Fitting a minibinder to a bacterial EthD domain-containing protein

The site on this bacterial EthD domain-containing protein mixes aromatic and aliphatic side chains with histidines, glutamines and charged residues. A binder has to cover the nonpolar surface without leaving the polar groups buried and unpaired. Here a 63-residue minibinder meets the site with three helices and a C-terminal tail.

Target sequence: MIKVMWFLKRAPHLTQAEFADWWLHRHAPDIAADQAPYLKRYVIDLRVEDESALAGKPAHDPEWDGIAEQWFATEADYNAVYARADRPTRADTLAHTSAFQRMVVREYEQPLGGPDAAS

Starting binder sequence: MNFTVRERYRIARQRLAAFRERFYVLEKRGGTDEEYKAAADDALGHPLVPEYLAASGADDLSA

Structure prediction before any mutation:
């Protein structure tokens, strides 16, 4: 399993609500269609706009507004998407973001304590 | 008369900023597919923009 993480910062003229609406409702369907059948899971994580209610800590301005997480079963599936030059969604992403960073990762799920591990 | 790498990237970033603003205007008034394509072709067709995008890793952009 190969996982790709894209960190995105919204374009400066967009509110967080406009950025979320674009990504969830207009962009993500096009990404999913473009990368089928190779993309196995696709998750969009949007920053919480006001974290001050969580854990009672002062909010700070995070560098990124959201993360795209993409999973591929094999290197061949990853290459079927990322080795090609044609990206019909690229101009749309460039128009709605002011910064981005990509990281390919391996996931190592950590065990959580509990009696159910025997089941 | 050659621009430095820093100056070429600054120009490319200014072009991309104008492109983002153009898309925003089109979205607010309901632009046509042709208008969106023209805006993308104008920005991405400028020779310094592809140079900057390749250097910034945007060729893989697929978020």
């Amino acid at each position: 399993m190969i996982k790709v993480m894209w960190f995105l910062k919204r374009a400066p003229h967009l509110t967080q609500a406009e950025f979320a609406d674009w990504w969830l409702h207009r962009h993500a369907p096009d990404i999913a269609a473009d990368q089928a059948p190779y993309l196995k899971r696709y998750v969009i994580d949007l920053r919480v706009e006001d974290e001050s209610a969580l854990a009672g800590k002062p909010a700070h301005d995070p560098e990124w507004d959201g993360i795209a997480e993409q999973w591929f079963a094999t290197e061949a599936d990853y290459n079927a998407v990322y080795a090609r030059a044609d990206r019909p969604t690229r101009a749309d992403t460039l128009a709605h973001t002011s910064a981005f960073q990509r990281m390919v990762v391996r996931e190592y799920e950590q065990p959580l304590g509990g009696p159910d591990a025997a089941s | 008369m050659n621009f430095t790498v820093r100056e070429r990237y600054r120009i490319a970033r200014q072009r991309l900023a104008a492109f983002r603003e153009r898309f925003y205007v089109l979205e607010k008034r309901g632009g046509t597919d042709e208008e969106y394509k023209a805006a993308a072709d104008d920005a991405l067709g400028h020779p310094l923009v592809p140079e900057y995008l390749a250097a910034s890793g945007a060729d893989d952009l697929s978020a």

All structures and binding outcomes here are computed predictions, not measurements. Each mutant is made from, and compared with, the best design so far, called the template. Substitutions always refer to the binder.

What consequence do F23→V and A63→V have for binding? Predicted binding becomes much stronger. In helix 1, the smaller V23 keeps the contact with target A95. At the tail's tip, V63 still touches target W6 but trades L8 for A68, and its backbone hydrogen bonding moves from target W23 and Y42 to H27. Binder S62 gains a hydrogen bond to target R87 and loses one to Q35. Valine may fill the space at the tip better, though neither substitution is tested alone. This mutant becomes the template.

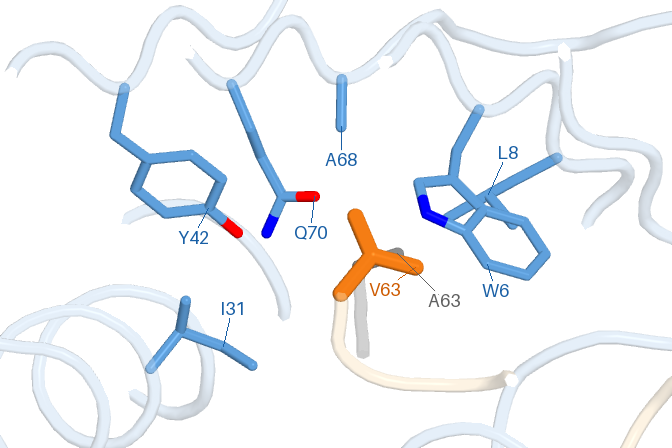
A63→V, with the old side chain in gray, the new one in orange, and target residues including W6, L8 and A68 in blue. The close-ups each come from a single predicted structure, whose polar contacts are dashed; the description keeps to bonds found in a majority of the models.

Would R20→I, S56→A and A58→D strengthen the binder's grip? No, the predicted grip is far weaker, and the binder cannot be placed reliably. In the template, R20 on helix 1 lies against target A11 and A95 and hydrogen-bonds to the backbone of L94 and T97, which an isoleucine side chain cannot do. Binder S56 grazes target F100, and A58 rests on that ring, where aspartate's charge may be unwelcome.

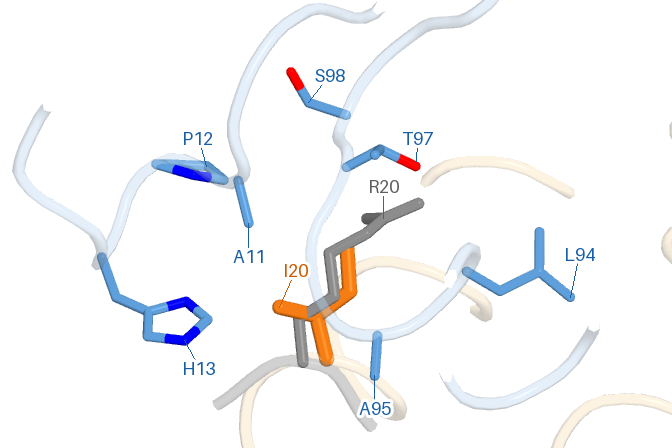
R20→I beside target A11, L94, A95 and T97.

How do R20→A, E27→Y and V63→T alter the interaction? The computed interaction is greatly diminished, with no dependable structure to inspect. Alanine lacks the reach of R20, tyrosine cannot keep the salt bridge from E27 on helix 1 to target R26, and threonine brings a hydroxyl to where V63 meets target W6 and A68. Any of these could contribute.

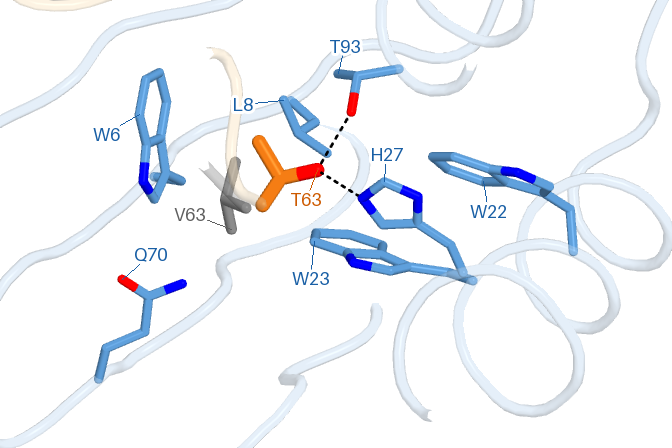
V63→T among target W6, L8, H27 and T93.

What is the likely effect of R20→M, S56→W and V63→Y? A large loss in binding is predicted, and the bound arrangement is uncertain. Methionine has much of arginine's length but none of its hydrogen-bond donors. The new rings may also be hard to accommodate, one at the end of helix 3 near target F100, the other by target W6 and A68.

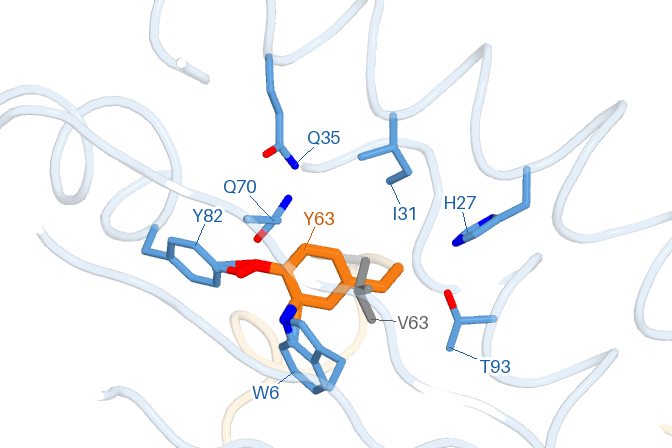
V63→Y among target W6, H27, Q70 and Y82.

How should the mutant with R20→F, S62→R and V63→I rank against the template? Far below it in predicted binding, with no trustworthy placement. Besides giving up R20, it puts a long cation where binder S62 hydrogen-bonds to target R87, which could cause repulsion. Isoleucine adds only one carbon at the tip, and its effect cannot be separated from the others.

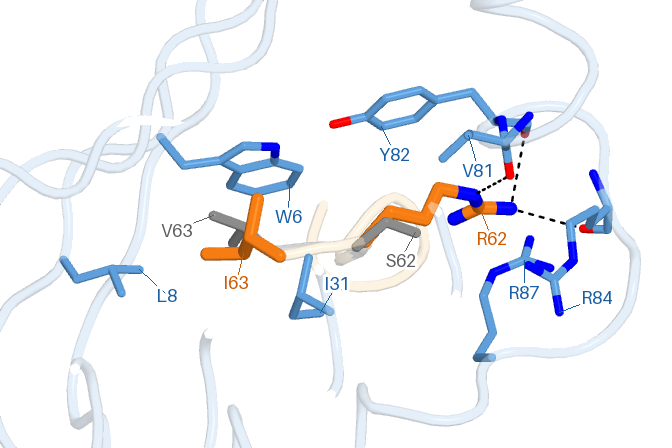
S62→R and V63→I near target W6, L8, Y82 and R87.

Do Y9→F, S62→Q and V63→A make the association less stable? No, the modelled association becomes more stable. Q62 lies against target Y82 and R87, with its backbone bonded to target W6 and Q70. A63 recovers its contact with target L8 and its backbone bonds to W23 and Y42, while binder D60 now touches target Y82. Position 9 in helix 1 has no lasting target contact either way, so the tail is the likelier source of the gain. All three substitutions pass into the template.

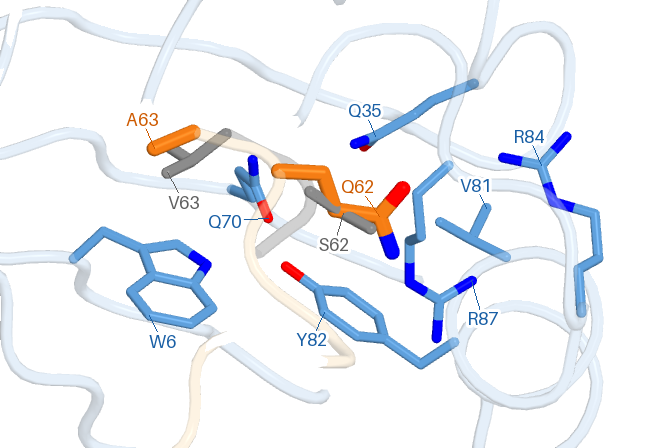
V63→A and S62→Q near target W6, Q70, Y82 and R87.

What happens to binding with F19→V, Y24→S and L44→M? It is predicted to become much weaker, and no clear complex emerges. On helix 1 of the template, F19 covers target A91, L94 and A95, and Y24 covers target H13 and L14. Shrinking both rings probably gives up substantial packing. Methionine also puts a more flexible chain where L44, on helix 2, meets target A91.

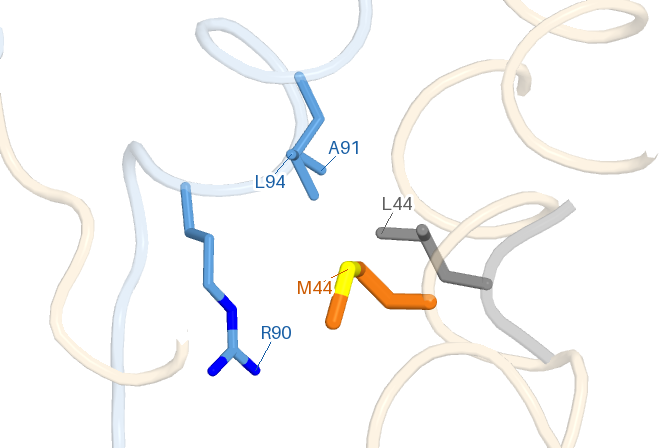
L44→M beside target R90, A91 and L94.

Would F19→E, R20→H and L61→W tighten the hold on the target? No, the expected hold is far weaker, and the binder's position is unresolved. Glutamate brings charge to the nonpolar patch under F19, and histidine is shorter than R20. In the tail, L61 nestles among target W6, R90, T93, L94 and F100, a space that may be too tight for tryptophan.

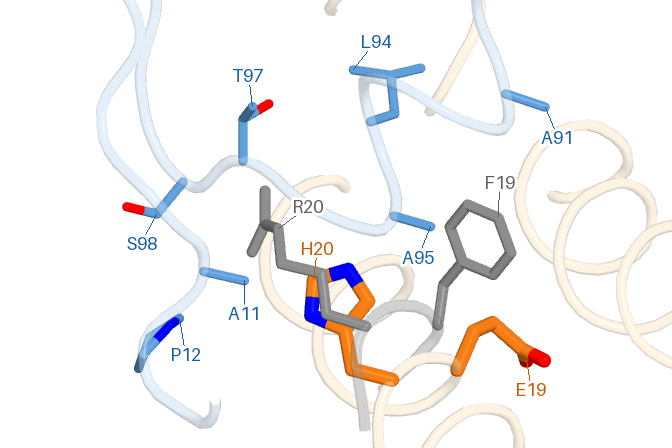
R20→H and F19→E, laid onto the template's pose, near target A11, A91, L94 and A95.

How is the interaction changed by F19→V, A40→I and Q62→E? It is sharply diminished in the prediction, which offers no reliable geometry. The F19 ring is again missing. Isoleucine adds bulk on helix 2 where A40 only brushes target A91. Glutamate might seem to suit target R87, but any such attraction does not rescue this combination.

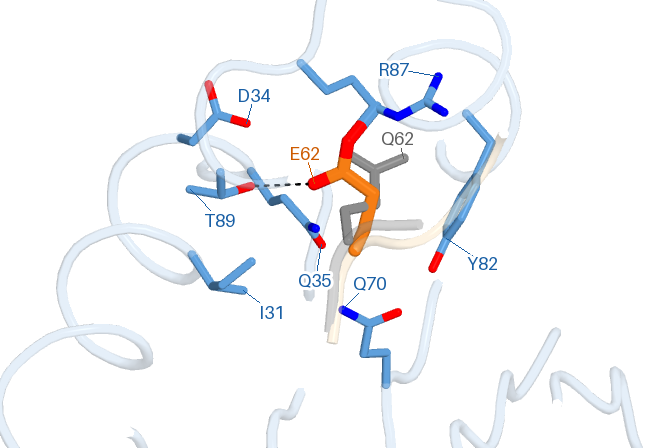
Q62→E among target D34, Q35, Y82 and R87.

What effect is likely from S56→I, Q62→N and A63→V? A gain in predicted binding. I56 sits against target F100, which serine hardly reaches. N62 stays against target Y82 and R87, with backbone bonds to Q35 and Q70. V63 touches target A68 as well as W6 and L8, and its backbone now bonds to target H27 and T93. The added nonpolar packing plausibly outweighs binder D60 losing its contact with target Y82 and its salt bridge to R102. This mutant is the new template.

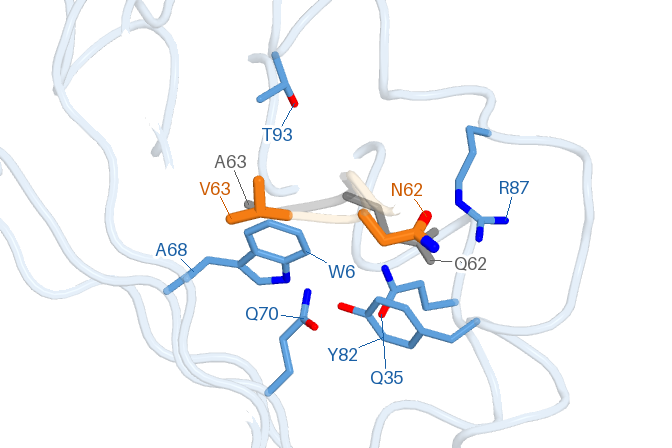
Q62→N and A63→V near target W6, Q35, A68 and Y82.

Where does the mutant with D60→E and V63→L rank against the template? About level in predicted binding. L63 keeps the packing on target W6, L8 and A68, while its backbone exchanges target T93 for Y42. E60 only skims target W6, on which D60 rests. Binder L61 and N62 gain hydrogen bonds, to target R87 and to target Q35 and V81 respectively. Gains and losses may cancel, and the template is kept.

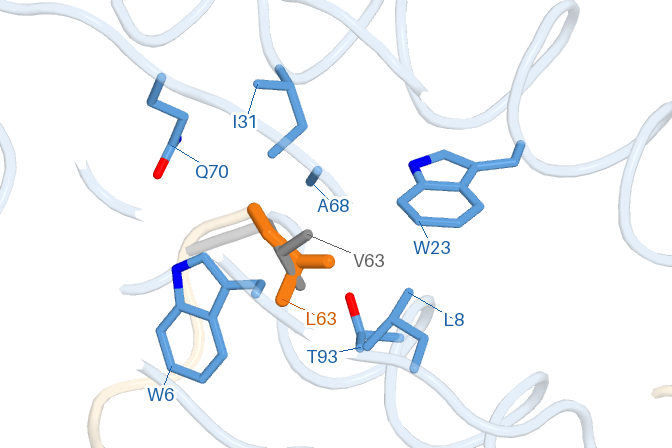
V63→L among target W6, L8, A68 and T93.

Do G57→R, N62→S and V63→L destabilize the association? Yes, it is predicted to be far less stable, with no settled binding mode. S62 and L63 each appear in designs that fare well, so suspicion falls on G57→R. This glycine follows helix 3 and scarcely touches target F100, but it may permit a backbone turn that aims the tail. The combination could also be at fault.

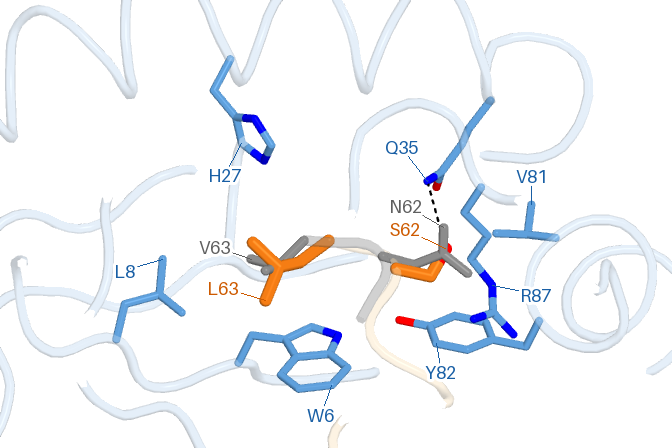
V63→L and N62→S near target W6, L8, Y82 and R87.

What do F19→L, A58→E and N62→V do to binding? Computed binding becomes much weaker. L19 keeps target L94 and A95 but loses A91. E58 stays on target F100 without the backbone bond to R90, and V62 loses the backbone bond to target Q70. Binder I56 also leaves target F100, and binder V63 leaves target L8. New contacts elsewhere, such as binder L16 on target L94, apparently cannot offset a less well seated tail.

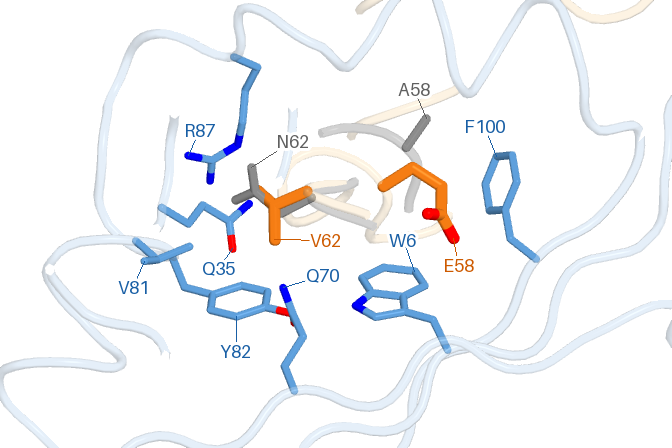
N62→V and A58→E near target Q35, Q70, Y82 and F100.

Would A58→L and D59→N give a firmer grip? No, the modelled grip weakens greatly. L58 reaches target L94 as well as F100, but its backbone no longer bonds to R90. D59 has a salt bridge to target R90 and a backbone bond to R87, whereas neutral N59 hardly meets either. The polar links to these arginines seem to be worth more than the extra packing.

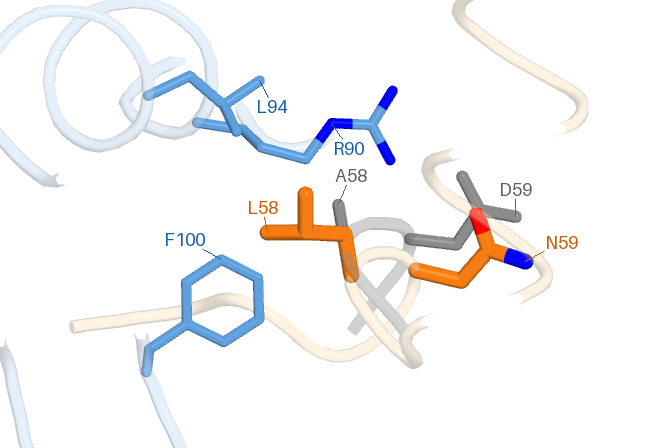
A58→L and D59→N beside target R90, L94 and F100.

How do R20→A, Y36→W and L44→A affect the interaction? The predicted interaction is greatly diminished, and the binder finds no convincing position. In this template, R20 lies on target A11 and A95 and L44 on target A91, so the alanines probably strip packing from both helix 1 and helix 2. Binder Y36 has no consistent target contact, so the interface says little about its replacement.

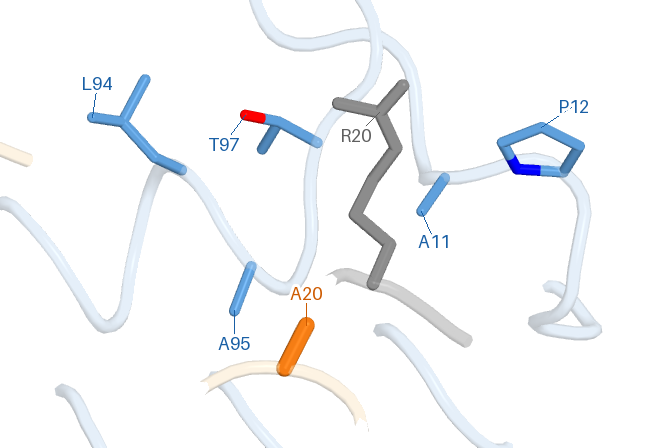
R20→A beside target A11, L94 and A95.

What is the likely result of L61→W and N62→I? A large loss in predicted binding. W61 retains target W6 but gives up R90, T93, L94 and F100. I62 loses the backbone bonds to target Q35 and Q70 and the packing on Y82 and R87, leaving only glancing contacts. The larger ring may push the tail out of place, though isoleucine could share the blame.

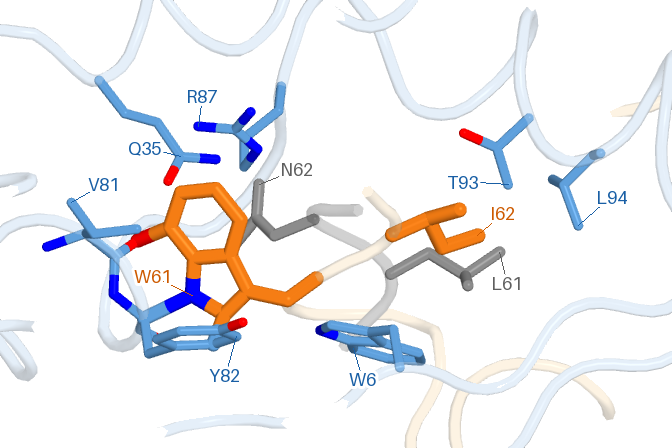
N62→I and L61→W near target W6, Q35, Y82 and L94.

The best design overall is the template formed by S56→I, Q62→N and A63→V. It differs from the start by Y9→F, F23→V, S56→I, S62→N and A63→V. Its predicted binding is far better than the start's, and its interface is modelled with confidence.

Its sequence: MNFTVRERFRIARQRLAAFRERVYVLEKRGGTDEEYKAAADDALGHPLVPEYLAAIGADDLNV

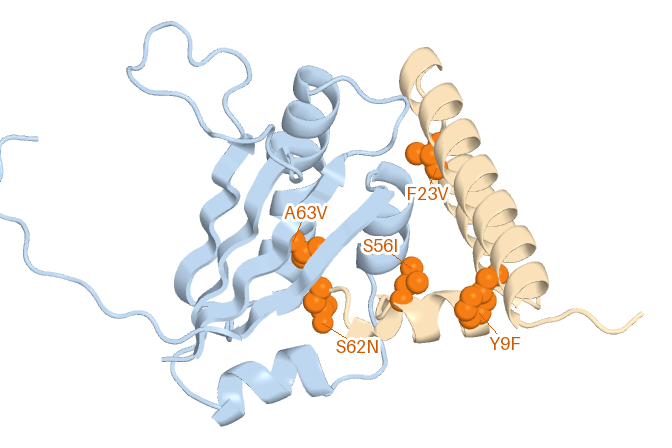
The whole final complex, with the target in pale blue, the binder in pale orange, and side chains that differ from the start as orange spheres.

What does this target want from a binder? The predictions favor a closely fitted tail: I56 and a small A58 against target F100, an acidic D59 paired with target R90, and L61 among target W6, T93, L94 and F100. Binder position 62 does best with a neutral polar residue such as asparagine or glutamine against target Y82 and R87. Position 63 suits a modest aliphatic side chain by target W6 and L8, with valine in the best design and alanine and leucine also accommodated.

On the helices, the predictions favor keeping F19 and L44 over the target's patch of A91, L94 and A95, the long R20 by target A11 and A95, and aromatic Y24 on target H13 and L14. Binder E27 and K28 supply the opposite charges for target R26 and E18. They argue against replacing binder F19, R20 or G57, enlarging A58 or L61, neutralizing D59, and putting a charged or branched nonpolar residue at position 62. Each of these cautions is an inference from substitutions made in combination.